The target is an aminopeptidase from Photobacterium, possibly a single domain of it: MTAASETHFGVRELDNEQGCLHLQTPDFDYDSFADVAQALVTVLGASVVEKEANADLHIWLIDFEGCRMMLKGEHYSAAMWLELLSRDDSDTLAFLASWLNKLTQ

The starting binder is a nanobody, numbered sequentially along its chain: EVQLVESGGGVVQPGGSLRLSCAASGFWFDDYHFSWVRQAPGKGPEWVSWINDRSNKTFYADSVKGRFTISRDNSKNTLYLQMNSLRPEDTALYYCATDKPDTGDGESSSQGTLVTVSS

Backbone model:
Amino acid sequence: MTAASETHFGVRELDNEQGCLHLQTPDFDYDSFADVAQALVTVLGASVVEKEANADLHIWLIDFEGCRMMLKGEHYSAAMWLELLSRDDSDTLAFLASWLNKLTQ
Amino acid sequence: EVQLVESGGGVVQPGGSLRLSCAASGFWFDDYHFSWVRQAPGKGPEWVSWINDRSNKTFYADSVKGRFTISRDNSKNTLYLQMNSLRPEDTALYYCATDKPDTGDGESSSQGTLVTVSS
């Protein structure tokens, strides 16, 4: 029997000016980013469109209810955030922040 | 002081409809996003619906999509939830909550109104 994952996601900061939602996540490194990121995508009910990585960043293009955005992770600081492709989608980030805040309650 | 006062709950049969209202005072209603949240007996809170400050973007929990409609009338500082095709599993205490646009943090919530769906 596999213990249920108690992965906790929350909001660190919603930066409307930059179109970024900075997340509270479990710790991760370059290799484990994918596990944490996939857990988040599952919680959100989103889908992964494309995955990319370079020496500094993981960048996943995800789709949430027709809104495409980037899920980025920087492994040195274990920082993860969602980043809009378009300012027209700022309400989607606001909703996700509200939803994630309610999950941690 | 921020106040949120809800009304419209009650007992209905399966398949029935109810319209919940949440009247707000003590703050700039137009500056906030709003949520409806429900809590069934013996369970934790479940997010139901969300609407932005301009009423042009909404989200719904999968369990209520197609049956519930969130709306707001900024001229009356009032938030609404139209609930159609109600089912016994919709039985819960329903309350409204404010969300700050800058953070997504809730600031206030109402006390709740009970919706009971049973034959």

The site centers on a helical stretch of the target, D91 to K102, bordered by strand residues V11, L14 and F64 and loop residues N16 and E65. The binder sets W47, W50 and F59 around target F95, and forms salt bridges from R54, K65 and D99 to target D91, E65 and K102, respectively. All structures and outcomes here are computed, not measured. Each trial edits the best design so far, called the parent sequence, and is judged against it.

Binder F59 rests against target F64, E65, T92 and F95, so what does F59→V do? It is predicted to impair binding. No reliable pose emerges, but valine probably cannot fill the space the ring occupies.

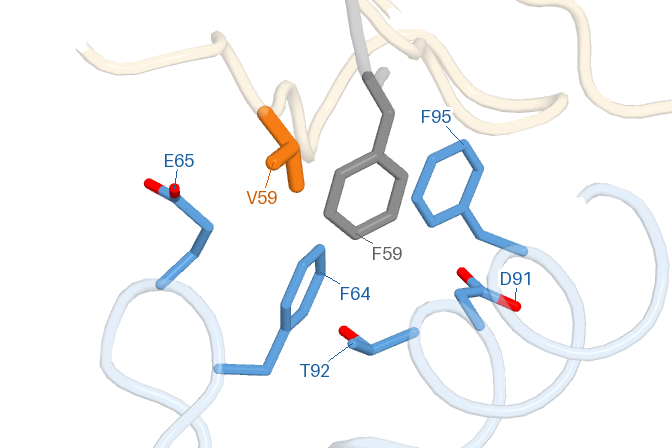
F59→V beside target F64, E65, T92 and F95, with the old side chain gray, the new one orange and target residues blue. These views use one predicted model apiece and draw its polar contacts as dashes; the text counts only contacts that most of the models share.

What about T103→M, where the binder's threonine only grazes target L14, A97 and N101? Predicted binding is weaker. The binder's placement becomes uncertain; perhaps a longer side chain lacks room here.

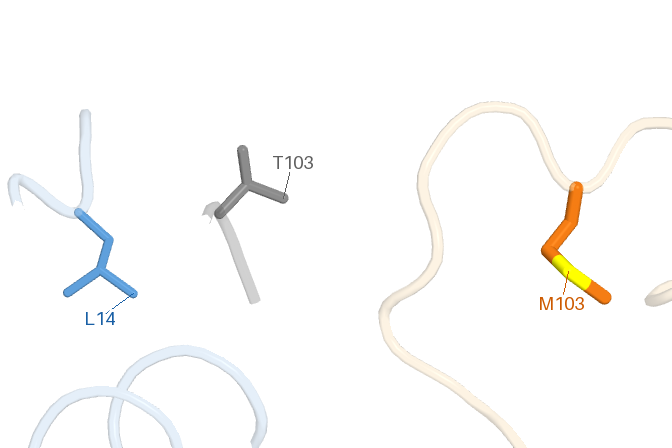
T103→M, overlaid on the parent's pose, near target L14.

Binder W50 lies against target D91, A94 and F95, and binder P101 makes a backbone hydrogen bond to target N16. How does W50→I/P101→T fare? The pair is predicted to diminish binding and yields no dependable pose. Losing either the broad ring or proline's rigidity could be responsible.

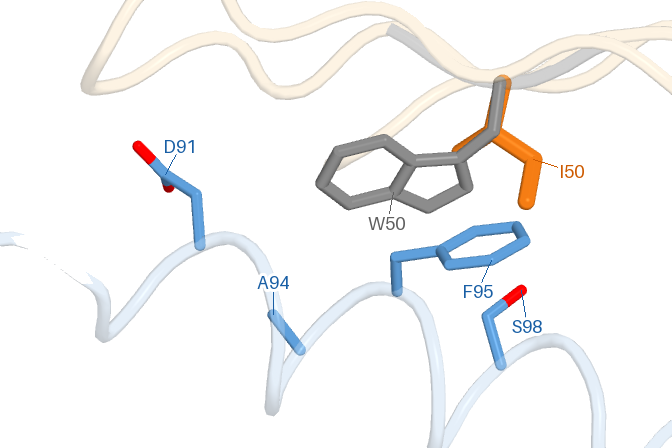
W50→I, overlaid on the parent's pose, with target D91, A94, F95 and S98.

What happens with F59→V/D105→T, which replaces both the ring beside target F95 and an aspartate that brushes target N101? This is predicted to be deleterious. The new contacts are uncertain, but threonine apparently cannot make up for the missing ring.

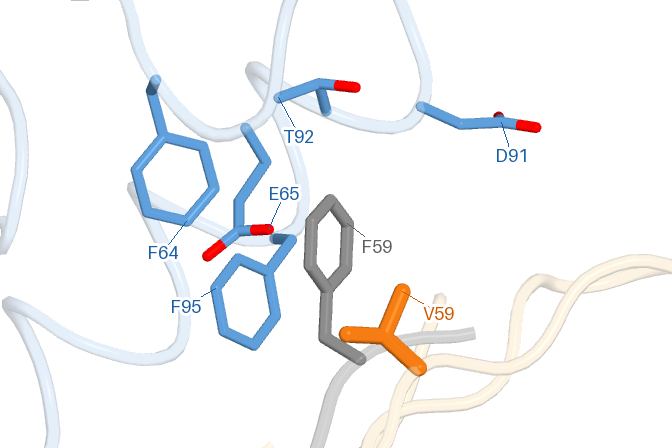
F59→V from this pair, with target F64, E65, T92 and F95.

Binder N52 touches and hydrogen-bonds to target D91, while binder T103 skims target L14. What follows from N52→Y/T103→F? Predicted binding weakens, with no settled pose. The rings may crowd the interface or cost the hydrogen bond, and their effects cannot be separated.

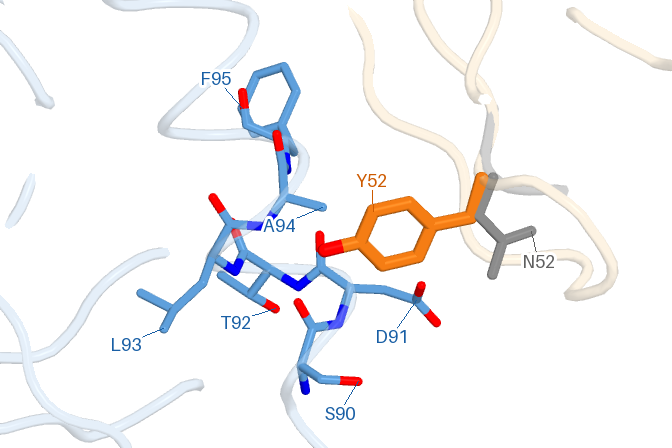
N52→Y, overlaid on the parent's pose, beside target S90 through F95.

Binder D105 lightly touches target N101, and binder G106 has no lasting contact. What does D105→R/G106→E do? It is predicted to improve binding, and both edits enter the parent sequence. R105 grazes target V11 and N101, and E106 grazes target K102. Glutamate near lysine may be favorable, but such faint contacts explain little, and neither edit can be credited alone.

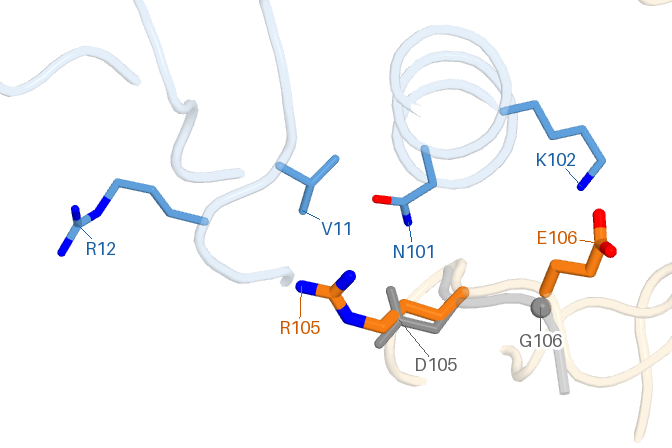
D105→R/G106→E with target V11, R12, N101 and K102.

Can a polar side chain, through F59→Q, take the ring's place against target F64 and F95? Predicted binding is much weaker. The pose is unresolved, though an amide is plausibly a poor partner for two nonpolar rings.

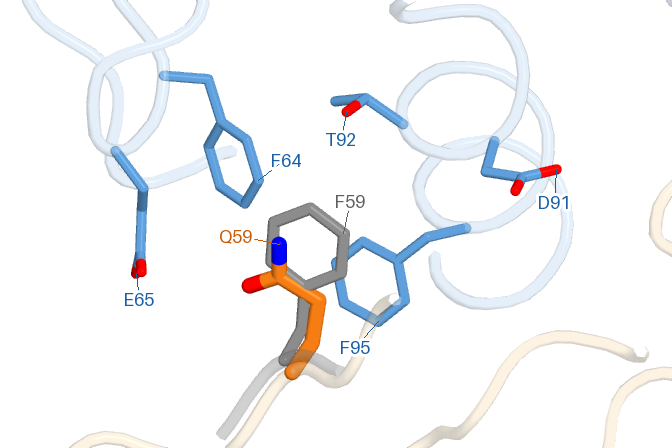
F59→Q with target F64, E65, T92 and F95.

How do two tyrosines fare in W50→Y/T103→Y, replacing the tryptophan on target D91, A94 and F95 and the threonine near target L14? They are predicted to impair binding severely, leaving no trustworthy pose. Tyrosine may be too small at the first position, too large at the second, or both.

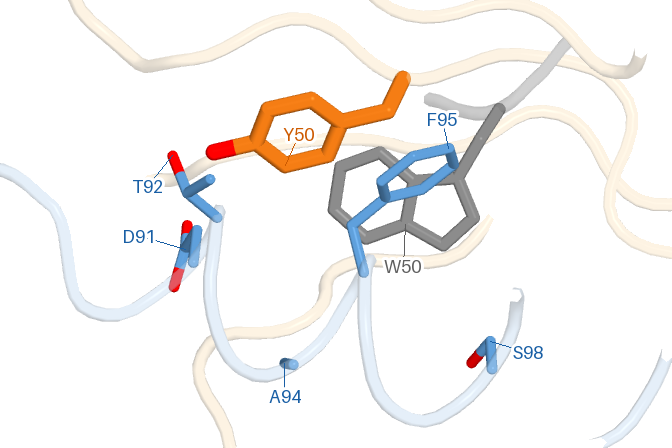
W50→Y with target D91, T92, A94, F95 and S98.

Binder K57 leans on target D91, and binder T103 sits at the edge of target L14, A97 and N101. What comes of K57→E/T103→K? It is predicted to diminish binding sharply. The new contacts cannot be assigned, but glutamate could repel target D91, and lysine may be too long for its position.

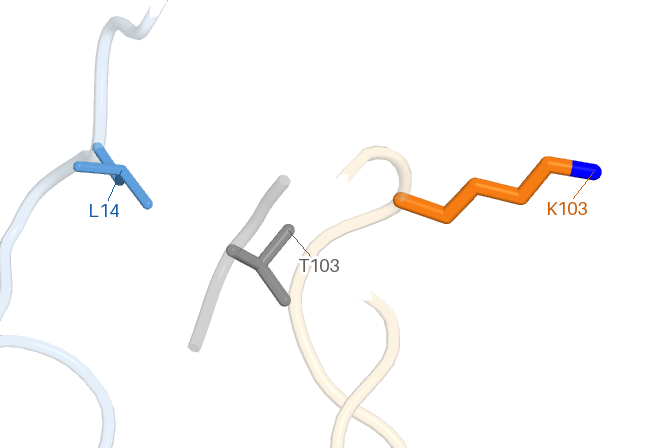
T103→K, overlaid on the parent's pose, near target L14.

What if F59→W enlarges the ring that meets target F64, E65, T92 and F95? Predicted binding is weaker. Tryptophan contacts target F64, D91, T92 and F95 and hydrogen-bonds to E65, but binder W50 and N52 stop packing against target D91. The larger ring seems to gain contacts at its neighbors' expense.

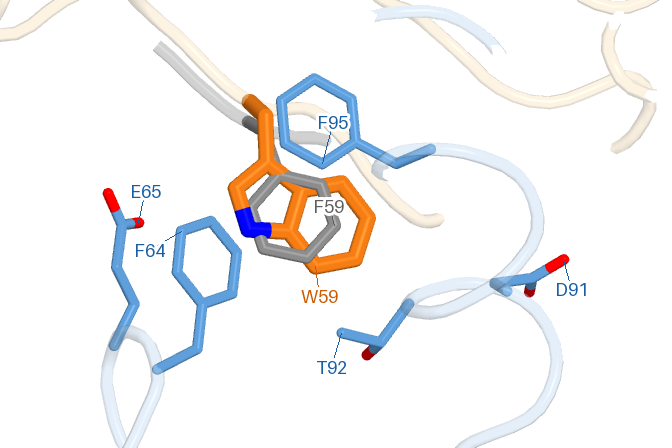
F59→W with target F64, E65, D91, T92 and F95.

Binder G104 makes a backbone hydrogen bond to target N101. What does W50→Y/G104→T do, changing it along with the tryptophan over target A94 and F95? The pair is predicted to be strongly deleterious, and no clear pose results. Tyrosine may cover less of the helix, and threonine may resist a backbone shape that glycine allows.

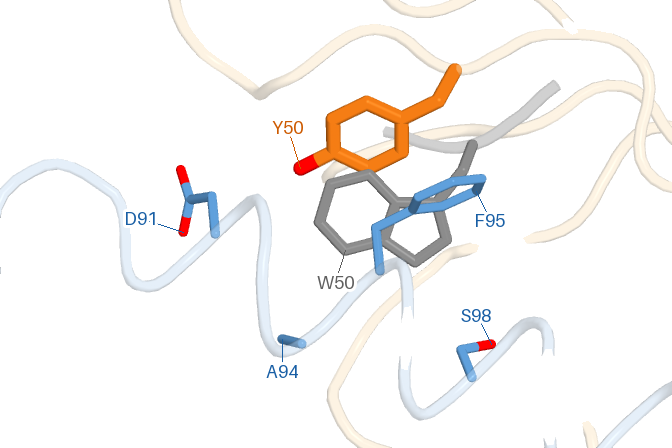
W50→Y from this pair, with target D91, A94, F95 and S98.

Binder W28 makes no consistent contact with the target. How does W28→T turn out? It is predicted to boost binding and joins the parent sequence. Threonine makes no consistent contact either, so the interface offers no explanation; an effect on the binder's own loop is possible.

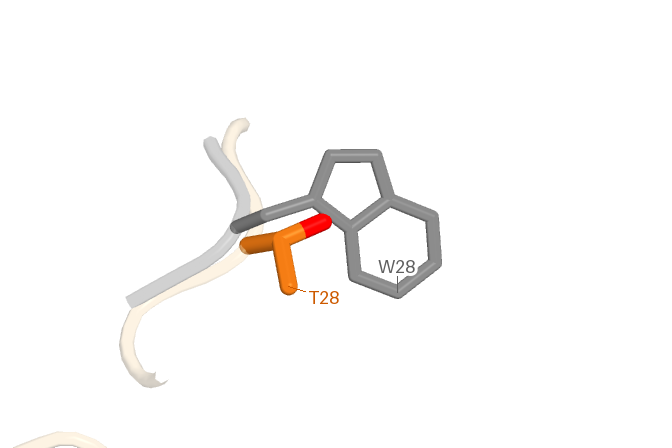
W28→T, with no target residue close enough to draw.

What does W50→Y do alone, replacing the ring on target D91, A94 and F95? Predicted binding is far weaker, and the binder cannot be placed reliably. Being aromatic is apparently not enough here, and tryptophan's breadth probably matters.

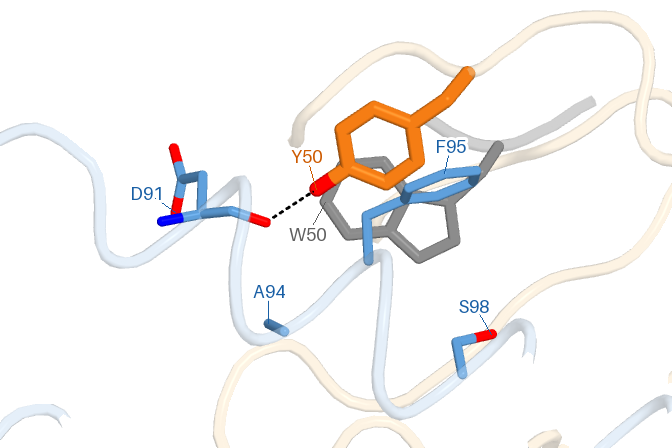
W50→Y alone, with target D91, A94, F95 and S98.

Binder R105 brushes target V11, R12 and N101, and binder E106 brushes target K102. What about R105→D/E106→F? It is predicted to impair binding greatly. D105 grazes only target N101, F106 settles against target K102 and Q105, and binder D102 gains a backbone hydrogen bond to target N16. These added contacts do not explain the result, which may instead reflect the altered charges.

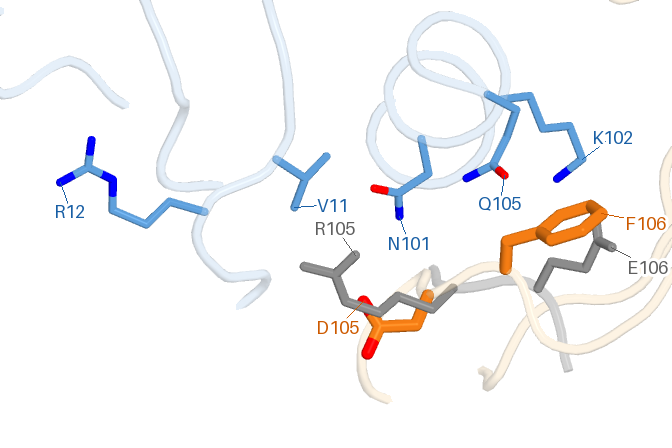
R105→D/E106→F with target V11, R12, N101, K102 and Q105.

Can an aliphatic side chain, through W50→I alone, cover target D91, A94 and F95 as tryptophan does? The edit is predicted to be highly deleterious. No convincing pose forms, suggesting that hydrophobicity without the wide, flat ring is insufficient.

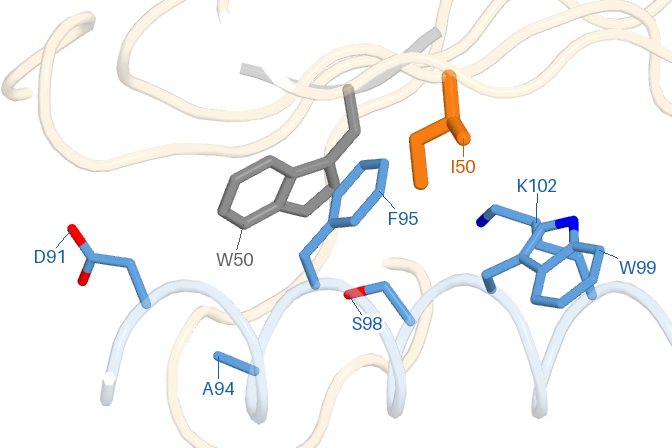
W50→I with target D91, A94, F95, S98, W99 and K102.

What results from F59→P/G104→W, which replaces the ring on target F64, E65, T92 and F95 and the glycine bonded to target N101? Predicted binding drops steeply, and the pose shifts. P59 keeps only target F64 and E65, while W104 lies against target V11, L14, A97 and N101 and makes a backbone hydrogen bond to S98. Binder K57 picks up target D88 and D89, and binder D53 nears the like-charged target D91. Binder V37 loses its packing with target K102, binder D99 its salt bridge to that lysine, and binder W50 its contact with target A94. The new packing apparently cannot repay the disruption along the helix.

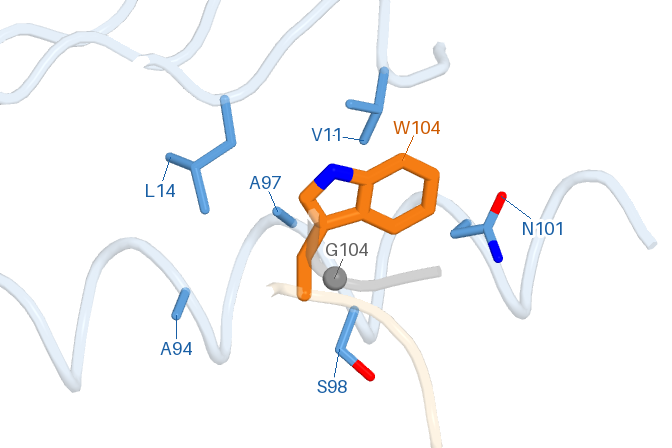
G104→W with target V11, L14, A94, A97, S98 and N101.

How does F59→I suit the surface of target F64, E65, T92 and F95 that phenylalanine covers? It is predicted to diminish binding. Isoleucine reaches only target F95, and binder W50 loses target A94. A branched side chain seems unable to span this patch.

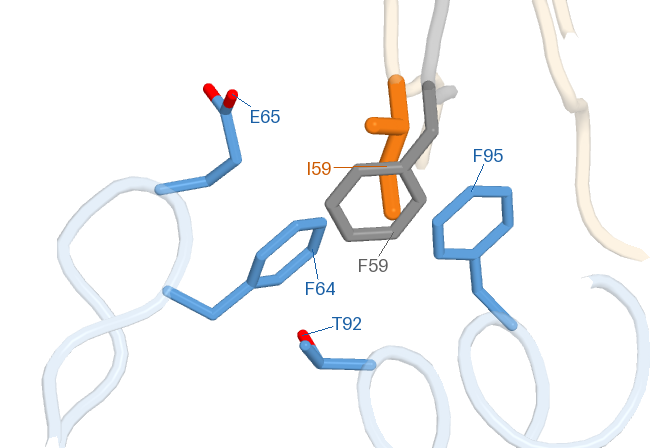
F59→I with target F64, E65, T92 and F95.

Binder K100 has no stable contact with the target. What does K100→N do? It is predicted to be beneficial and is kept. Asparagine also lacks a stable contact, and the one new feature, binder D53 approaching target D91, would ordinarily be repulsive. The contacts leave this gain unexplained.

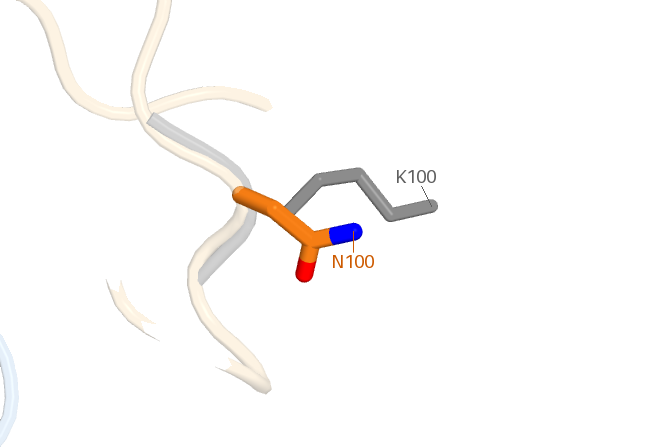
K100→N, with no target residue close enough to draw.

The best design carries W28→T/K100→N/D105→R/G106→E, with a confidently modelled interface and far stronger predicted binding than the start: EVQLVESGGGVVQPGGSLRLSCAASGFTFDDYHFSWVRQAPGKGPEWVSWINDRSNKTFYADSVKGRFTISRDNSKNTLYLQMNSLRPEDTALYYCATDNPDTGREESSSQGTLVTVSS

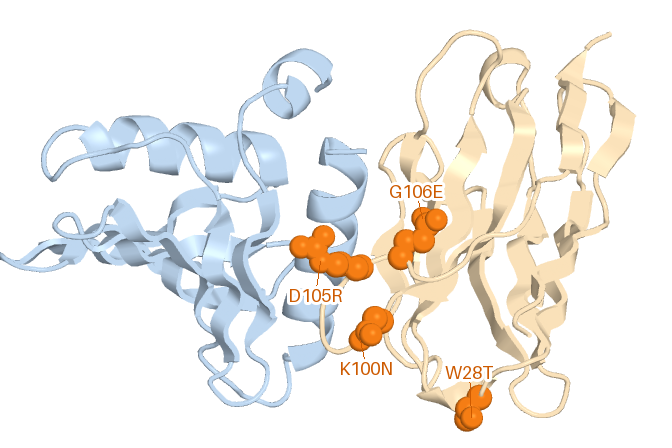
The final complex, with the target pale blue, the binder pale orange and side chains that differ from the start as orange spheres.

What, then, does this target want? The predictions favor an aromatic core around target F95, formed by binder W47, W50 and F59. Tryptophan at 50 and phenylalanine at 59 outrank every replacement tried. A polar rim surrounds that core in the model: binder N52 and R54 meet target D91, binder K65 meets target E65, and binder D99 meets target S98 and K102, against which binder V37 also rests. Binder P101 and D102 hydrogen-bond to target N16, and binder G104 to target N101, though no trial isolates these rim residues.

The predicted gains lie at binder positions with little or no contact: threonine at 28, asparagine at 100, and arginine at 105 together with glutamate at 106. The predictions argue against resizing the rings at 50 and 59 and, more tentatively, against bulk at 52, 103 or 104 or an acid at 57. They also favor preserving the existing core over adding contacts that disturb it.